Mutating a nanobody against a Halalkalicoccus DUF7344 protein

The surface this nanobody covers is a short helical stretch of a DUF7344 domain-containing protein from Halalkalicoccus. An isoleucine lies in the middle, with a glutamate and an arginine before it in the sequence and a tyrosine and a histidine after it.

The target sequence is: MSERSAPLDADGPNPDQHPASAPLDRVFDILATEYRRQVVVRLDRETGTLPFETLVTSVTAMRTGLEPAALEETDREPTRIALYHSHLPKLVDTGVVEFDRETGTVAPGPRLDVVAASLEAVEKLHAS

The starting nanobody, a 112-residue VHH, is: EVQLVESGGGLVQAGGSLRLSCVASGITLKDRSVAWYRQPPGNERDWVATIYLESTYYADSVKGRFTVSRDNAKNTLYLQMNSLEPEDTATYYCWDMKTQIWGQGTLVTVSS

The two are predicted to dock like this:
């Protein structure tokens, strides 16, 4: 969406007056893409930092159904591209993930637990 | 020594087109993930497009207007920019994912 030219006043589409609150639309947008869901699932198990390349391997294994040891660089590279350029930046911007490009590490952000719980709830309802 | 050298930047009117080139030396682009980024004045670098093998990937802001391609015989990455807008004004950089090396950049200015 283009940048809103009208002011983002406190009375906008969000009924709450919390200027930094994460509306439900943001949670759904985060979870709308399989890549982002897979990142959330993988990092939900972490309390500290994880090498970016370990995340790439884990998500690639989820997507291909292959064991990590069977993955080739041609399997990993599409995932690496998608995470590095698109999905991790969005997850960082929304507070779900922390990504340090200099050290090549990722970690759960402040909102990961809430988003992961939301995903689990939706998946539980879908399965039932 | 790995080097990436961008060229083709310049001044163009809104609605116009421009093609950027990035010539690589010290690496072979054929099997690599290589990307275009841009840095608007006073802002951070934003991802624009990536090519890997036969697949291309684009930021939402440029999808449908920009096309990334590669000429393996010339070891050159291209960015075809159509329907340019003043918001596309930036220094454009070529970037190699494996080495994480940047080019020096080429300035694109889109006048209204």
């Amino acid at each position: 969406m283009s940048e809103r030219s009208a002011p983002l006043d406190a009375d906008g589409p969000n009924p709450d007056q919390h200027p930094a609150s994460a509306p439900l639309d943001r949670v759904f947008d985060i979870l709308a893409t399989e890549y982002r869901r897979q990142v959330v699932v993988r990092l939900d198990r972490e309390t500290g930092t994880l090498p970016f390349e370990t995340l790439v391997t884990s998500v690639t294994a989820m997507r291909t159904g292959l064991e990590p040891a069977a993955l080739e660089e041609t399997d990993r590279e599409p995932t690496r591209i998608a995470l590095y350029h698109s999905h991790l930046p969005k997850l960082v911007d929304t507070g779900v993930v922390e990504f340090d490009r200099e050290t090549g590490t990722v970690a759960p952000g402040p909102r990961l637990d809430v988003v992961a719980a939301s995903l689990e709830a939706v998946e539980k309802l879908h399965a039932s | 020594e790995v080097q990436l050298v961008e060229s083709g930047g310049g001044l163009v009117q809104a609605g116009g087109s421009l093609r950027l080139s990035c010539v690589a030396s010290g690496i072979t682009l054929k099997d690599r993930s290589v990307a275009w980024y841009r840095q608007p004045p006073g802002n951070e670098r934003d991802w624009v497009a990536t090519i890997y093998l036969e697949s291309t990937y684009y930021a939402d802001s440029v999808k449908g207007r920009f096309t990334v391609s590669r000429d393996n015989a010339k070891n050159t990455l291209y960015l075809q920019m159509n329907s340019l807008e003043p918001e596309d004004t930036a220094t454009y950089y070529c970037w190699d994912m494996k080495t994480q090396i940047w080019g020096q950049g080429t300035l694109v200015t889109v006048s209204s």

Numbering runs sequentially along each chain and follows no antibody scheme. All structures and effects on binding here are computed predictions, with no laboratory measurement behind them.

At the start, the binder's S33 in CDR1 hydrogen-bonds to target E77. In CDR2, T50, Y52 and Y57 surround target I81, and Y52 also meets E77. Target H85 forms hydrogen bonds with the binder's T50 and framework Y37 and rests against framework W47. From CDR3, W95 and M97 cover target Y84 and H85. Each step mutates the parent, meaning the best design so far.

Step 1 tries M97K in CDR3; binding drops sharply, per the model. The methionine lies against target R80, I81, Y84 and H85, whereas the lysine variant has no reliable placement. Lysine is similarly long and flexible, so the likely trouble is a positive charge in a packed site near R80.

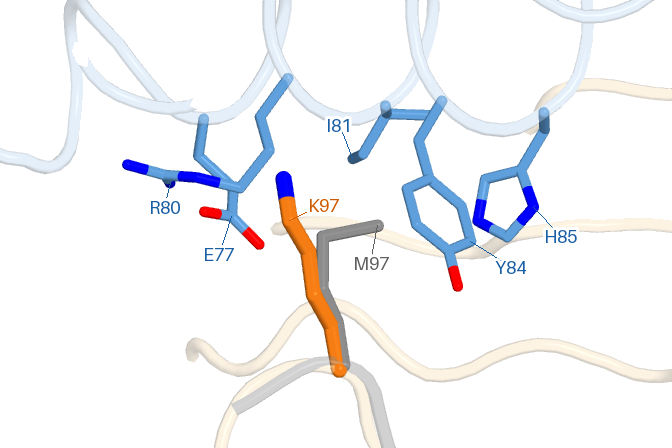
M97K is overlaid on the parent's pose near target R80, I81, Y84 and H85, with the old side chain gray, the new one orange and target residues blue. Dashes in these pictures mark polar contacts in a single prediction; a bond that most other predictions lack is treated as absent in the text.

In step 2, Y52V+L53K in CDR2 is likely beneficial for binding relative to the parent. V52 keeps the tyrosine's contact with target E77 but gives up I81, and K53 loses the leucine's faint touch on target T74. The pose shifts: binder Y57 now leans on E77 and hydrogen-bonds to it, and W47 reaches I81. Meanwhile, S33 loses its bond to E77, and M97 leaves target R80 and H85. A smaller residue at 52 may allow this reseating, but neither mutation is tested alone. Both carry forward.

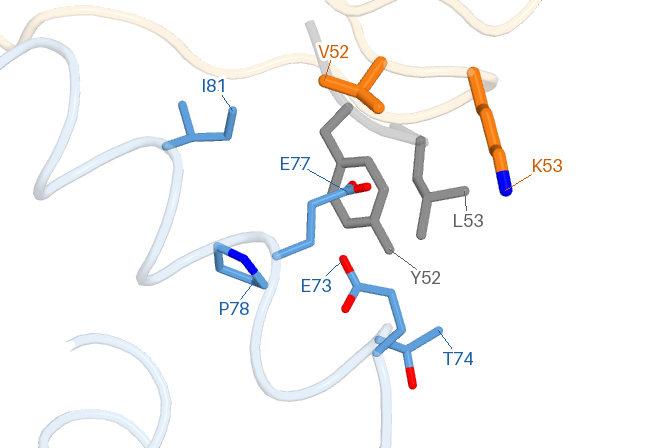
Y52V+L53K is shown with target T74, E77, P78 and I81.

In step 3, T50W in CDR2 makes the modelled binder far less sticky toward the target. Threonine sits against target I81 and hydrogen-bonds to H85; with tryptophan, no convincing complex emerges. The large ring probably cannot fit this central spot, and the parent stays.

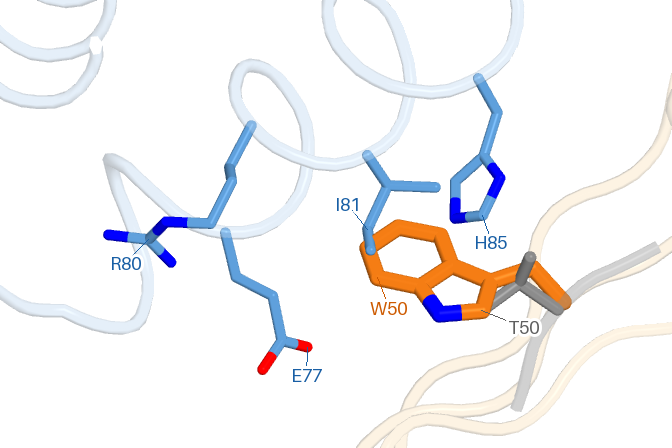
T50W is overlaid on the parent's pose beside target I81 and H85.

Step 4, Y57L in CDR2, is predicted to leave the binder much less potent at binding. The tyrosine spans target E77, P78 and I81 and hydrogen-bonds to E77, while the variant cannot be placed with confidence. Leucine is hydrophobic but lacks both the flat ring and the hydroxyl, and either loss could matter.

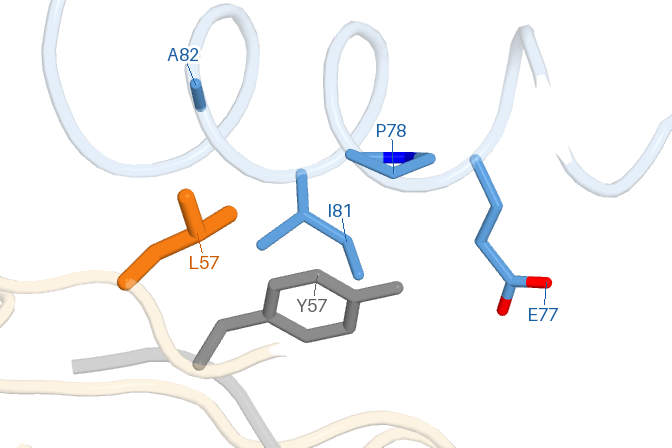
Y57L is shown with target E77, P78, I81 and A82.

Step 5 tries D31N+S33F in CDR1; predicted binding falls steeply. In the parent, D31 has no lasting target contact and S33 only grazes target I81. The variant's placement is uncertain. A bulky hydrophobic group at 33 is the more plausible cause, since that position is at the interface, but the pair leaves this unproven.

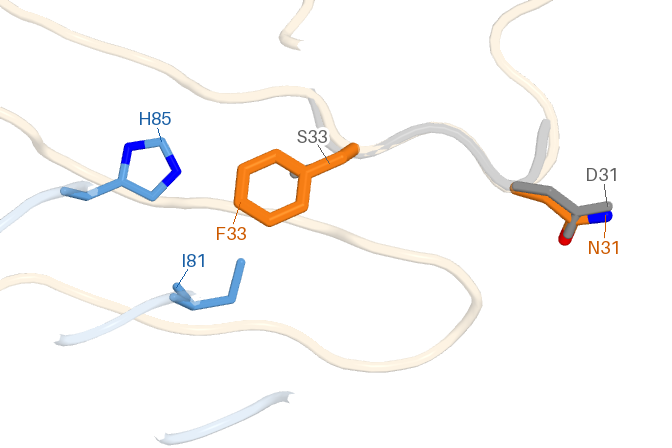
D31N+S33F is overlaid on the parent's pose near target I81 and H85.

In step 6, Y57S is likely very detrimental to binding. The tyrosine's contacts with target E77, P78 and I81 give way to an unresolved complex. Serine retains a hydroxyl, but presumably cannot hold it far enough out or replace the ring's surface.

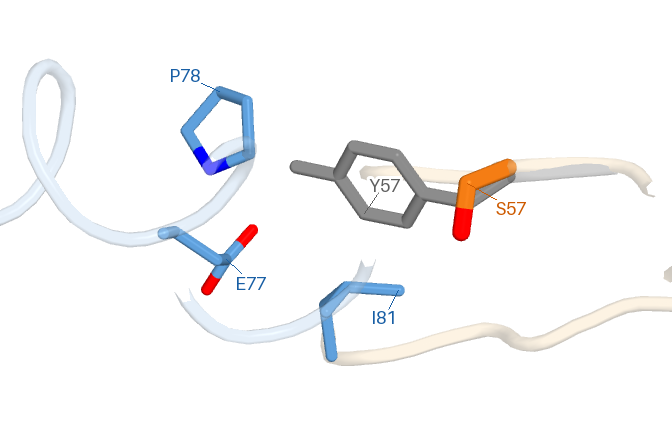
Y57S is overlaid on the parent's pose beside target E77, P78 and I81.

In step 7, V52R renders the binder much less sticky in the model. Valine rests against target E77, so arginine might seem to offer a salt bridge, yet no dependable pose results. The contacts do not explain this, and size alone is a weak argument because the starting design accommodates tyrosine here.

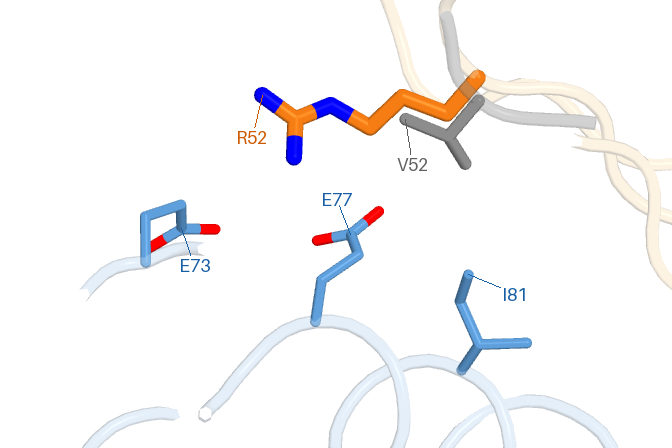
V52R is shown with target E73, E77 and I81.

Step 8, Y57R, is expected to make binding far weaker. The parent's ring covers target E77, P78 and I81, but the arginine variant finds no clear seat. A charge complementary to E77 apparently does not make up for tyrosine's shape.

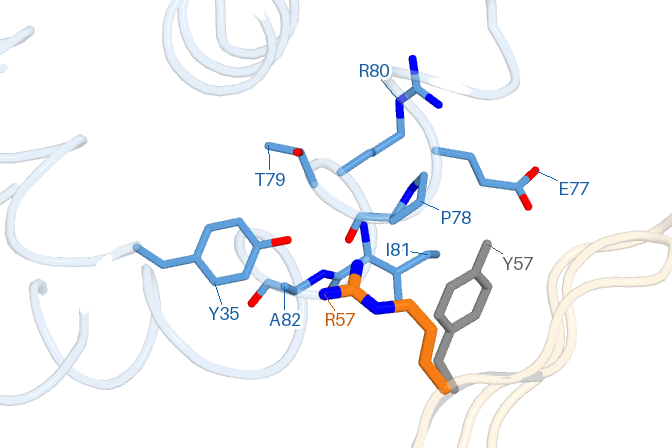
Y57R is overlaid on the parent's pose among target residues including E77, P78, R80 and I81.

Step 9 tries S33R+Y57W; computed binding drops heavily. The light touch of S33 on target I81 and the hold of Y57 on E77, P78 and I81 give way to an unreliable pose. Arginine could be repelled by target R80, and tryptophan lacks tyrosine's hydroxyl, but this step cannot separate the two.

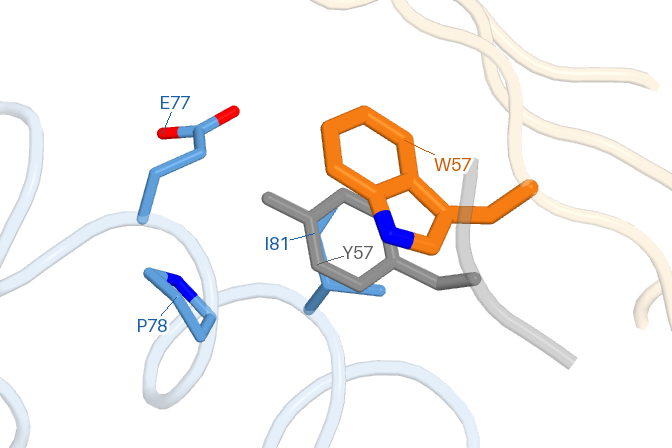
Y57W is shown with target E77, P78 and I81.

In step 10, S55H in CDR2 is likely beneficial for binding. Serine only brushes target E77, whereas histidine hydrogen-bonds to it. The longer polar side chain seems to close the gap, giving the glutamate another partner alongside binder Y57. This variant becomes the parent.

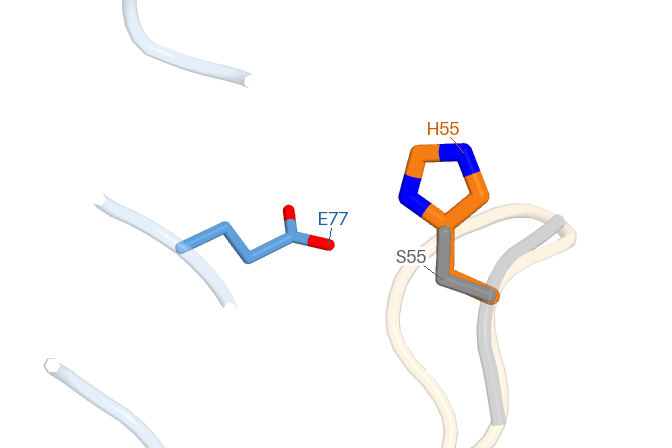
S55H is shown beside target E77.

In step 11, T99H in CDR3 leaves the modelled binder about as sticky as before. Neither residue makes a persistent target contact, which fits the neutral result. The parent keeps T99.

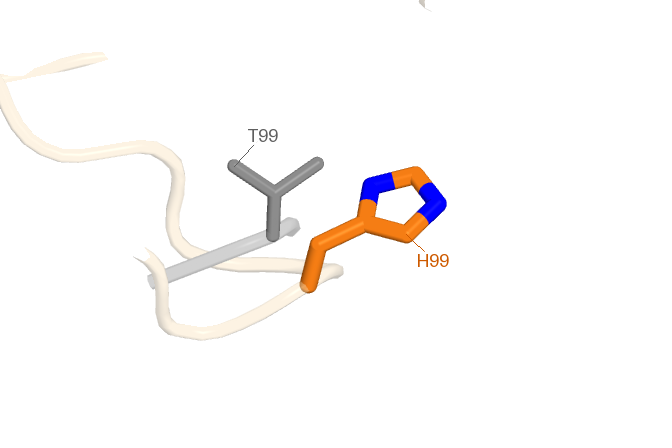
T99H is shown with no target residue close enough to draw.

Step 12, A35S+Y57W, is predicted to render the binder far less potent at binding. A35 in CDR1 just reaches target H85, and Y57 still engages E77, P78 and I81; the double mutant has no trustworthy placement. Y57W is the common suspect with step 9, though added size and polarity at 35 could contribute.

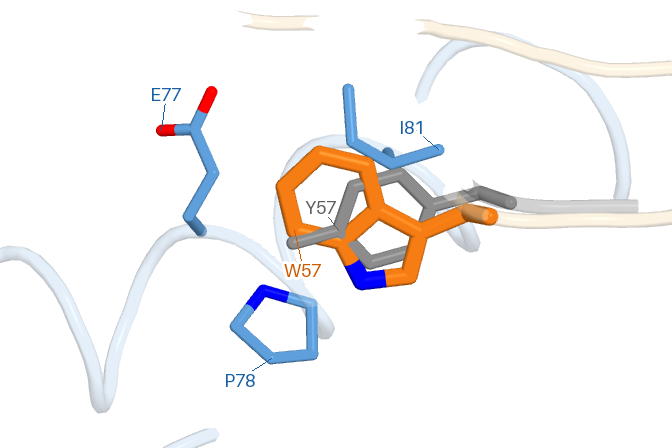
Y57W appears next to target E77, P78 and I81.

Step 13 tries S33I; binding falls sharply, per the model. Serine's marginal contact with target I81 does not grow into hydrophobic packing, and the complex becomes ill-defined. This single mutation suggests that a branched, greasy side chain suits the site poorly despite the neighboring isoleucine.

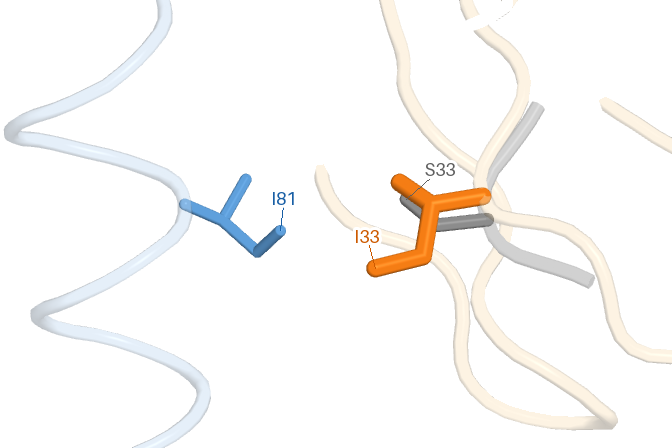
S33I is shown beside target I81.

In step 14, D31N+S33E is likely beneficial for binding relative to the parent. Position 31 still has no stable target contact. Where serine only skimmed target I81, E33 forms a salt bridge with R80 and a hydrogen bond with H85. Step 5 also carries D31N, on an earlier parent, so the contrast points toward the glutamate, although a contribution from N31 is not excluded. Both mutations enter the parent.

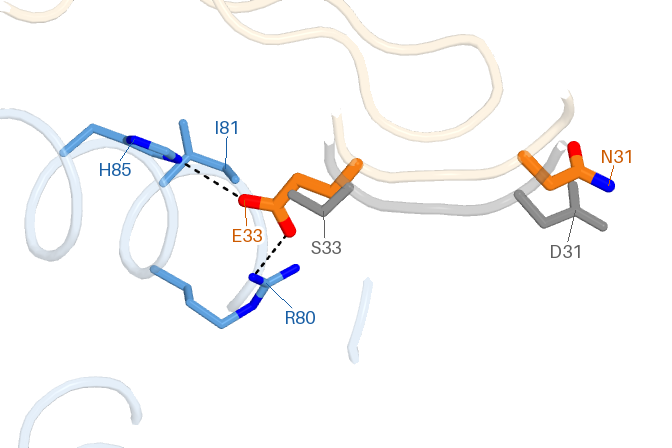
D31N+S33E is shown with target R80, I81 and H85.

In step 15, T50R makes the binder far less sticky in the prediction. In this parent, T50 lies against target I81 without its earlier bond to H85, and the arginine variant cannot be positioned reliably. As with tryptophan, crowding is plausible, here with the added cost of burying a charge.

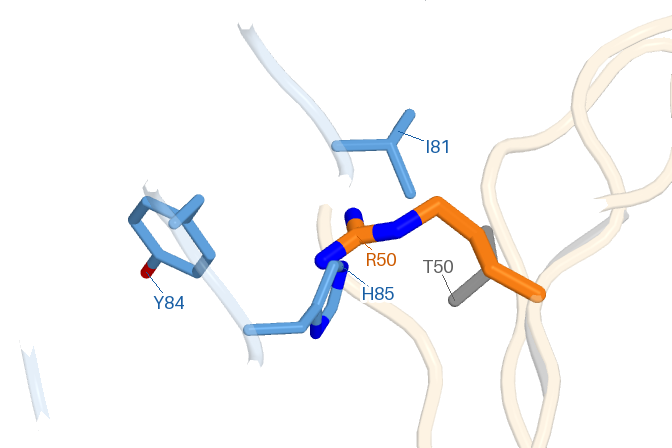
T50R is overlaid on the parent's pose near target I81, Y84 and H85.

Step 16, T50D+M97F, is expected to leave a much less potent binder. T50 meets target I81 and M97 meets Y84 in the parent, while the variant has no settled arrangement. Aspartate may put charge against a hydrophobic surface, and rigid phenylalanine may fit less well than methionine. Either could be responsible.

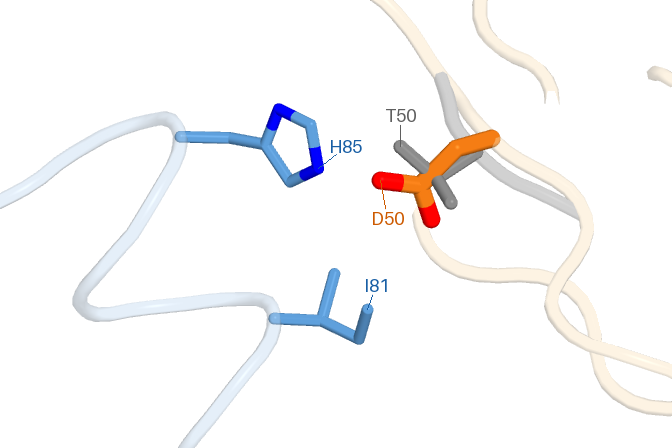
T50D is overlaid on the parent's pose beside target I81 and H85.

Step 17 tries A35G+T50D; modelled binding drops a long way. Glycine removes the methyl group near target H85, aspartate replaces the threonine on I81, and no credible pose remains. T50D recurs in both losses, hinting that even a small charged residue is unwelcome, but it is never tested alone.

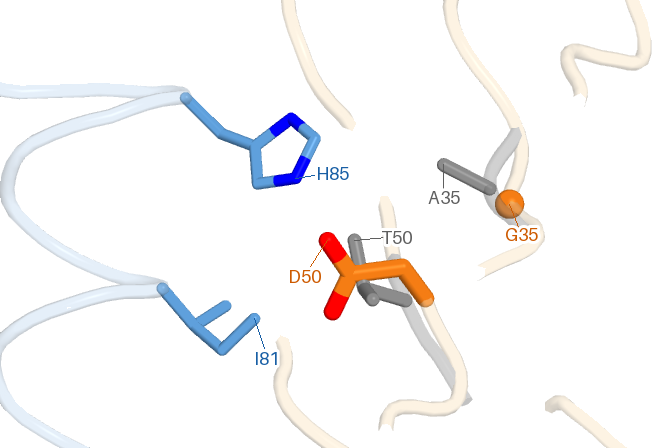
A35G+T50D is overlaid on the parent's pose near target I81 and H85.

In step 18, Y57W alone is likely strongly detrimental to binding. Tryptophan still covers target E77, P78 and I81, but the hydrogen bond to E77 is gone, and a new one from binder Q100 to target Y84 does not compensate. Together with the leucine, serine and arginine variants, this suggests that the site needs both tyrosine's ring and its hydroxyl.

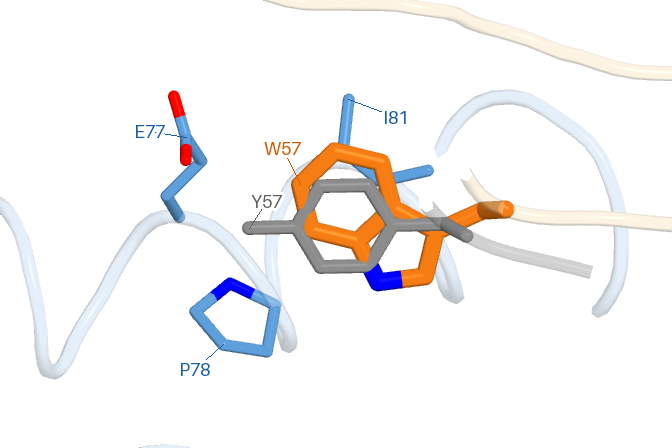
Y57W is shown against target E77, P78 and I81.

The best design is the parent from step 14, carrying D31N+S33E+Y52V+L53K+S55H. It is predicted to bind far better than the start, with moderate confidence in the modelled interface.

Its sequence is: EVQLVESGGGLVQAGGSLRLSCVASGITLKNREVAWYRQPPGNERDWVATIVKEHTYYADSVKGRFTVSRDNAKNTLYLQMNSLEPEDTATYYCWDMKTQIWGQGTLVTVSS

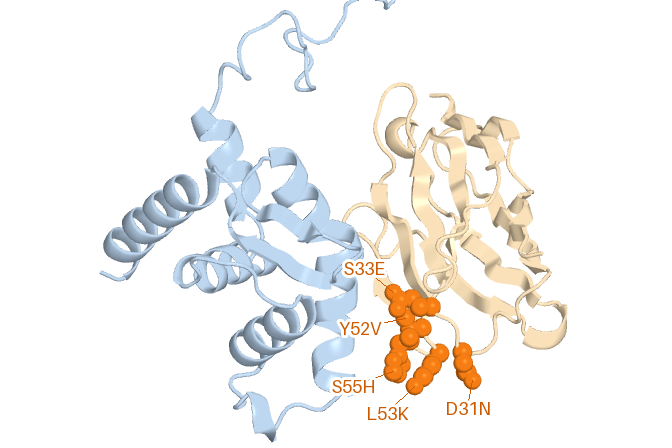
The whole final complex shows the target in pale blue and the binder in pale orange, with side chains that differ from the start as orange spheres.

The predictions favor a binder that packs closely around target I81 and supplies polar partners to the residues flanking it. Binder W47, a compact uncharged T50 and Y57 cover I81, with the tyrosine also lying on target P78 and bonding to E77. That glutamate is further served by a hydrogen-bonding histidine at binder position 55 and a small hydrophobic valine at 52. Glutamate at binder position 33 suits target R80 and H85. The binder's Y37, W47, W95 and M97 cover the target's Y84 to S86 end, though only M97 among them is ever mutated.

The predictions disfavor leucine, serine, arginine or tryptophan at 57, bulk or charge at 50, arginine at 52, lysine at 97, and hydrophobic bulk or possibly positive charge at 33. A nearby opposite charge is not enough by itself: the favored designs add polar contacts while keeping I81 covered.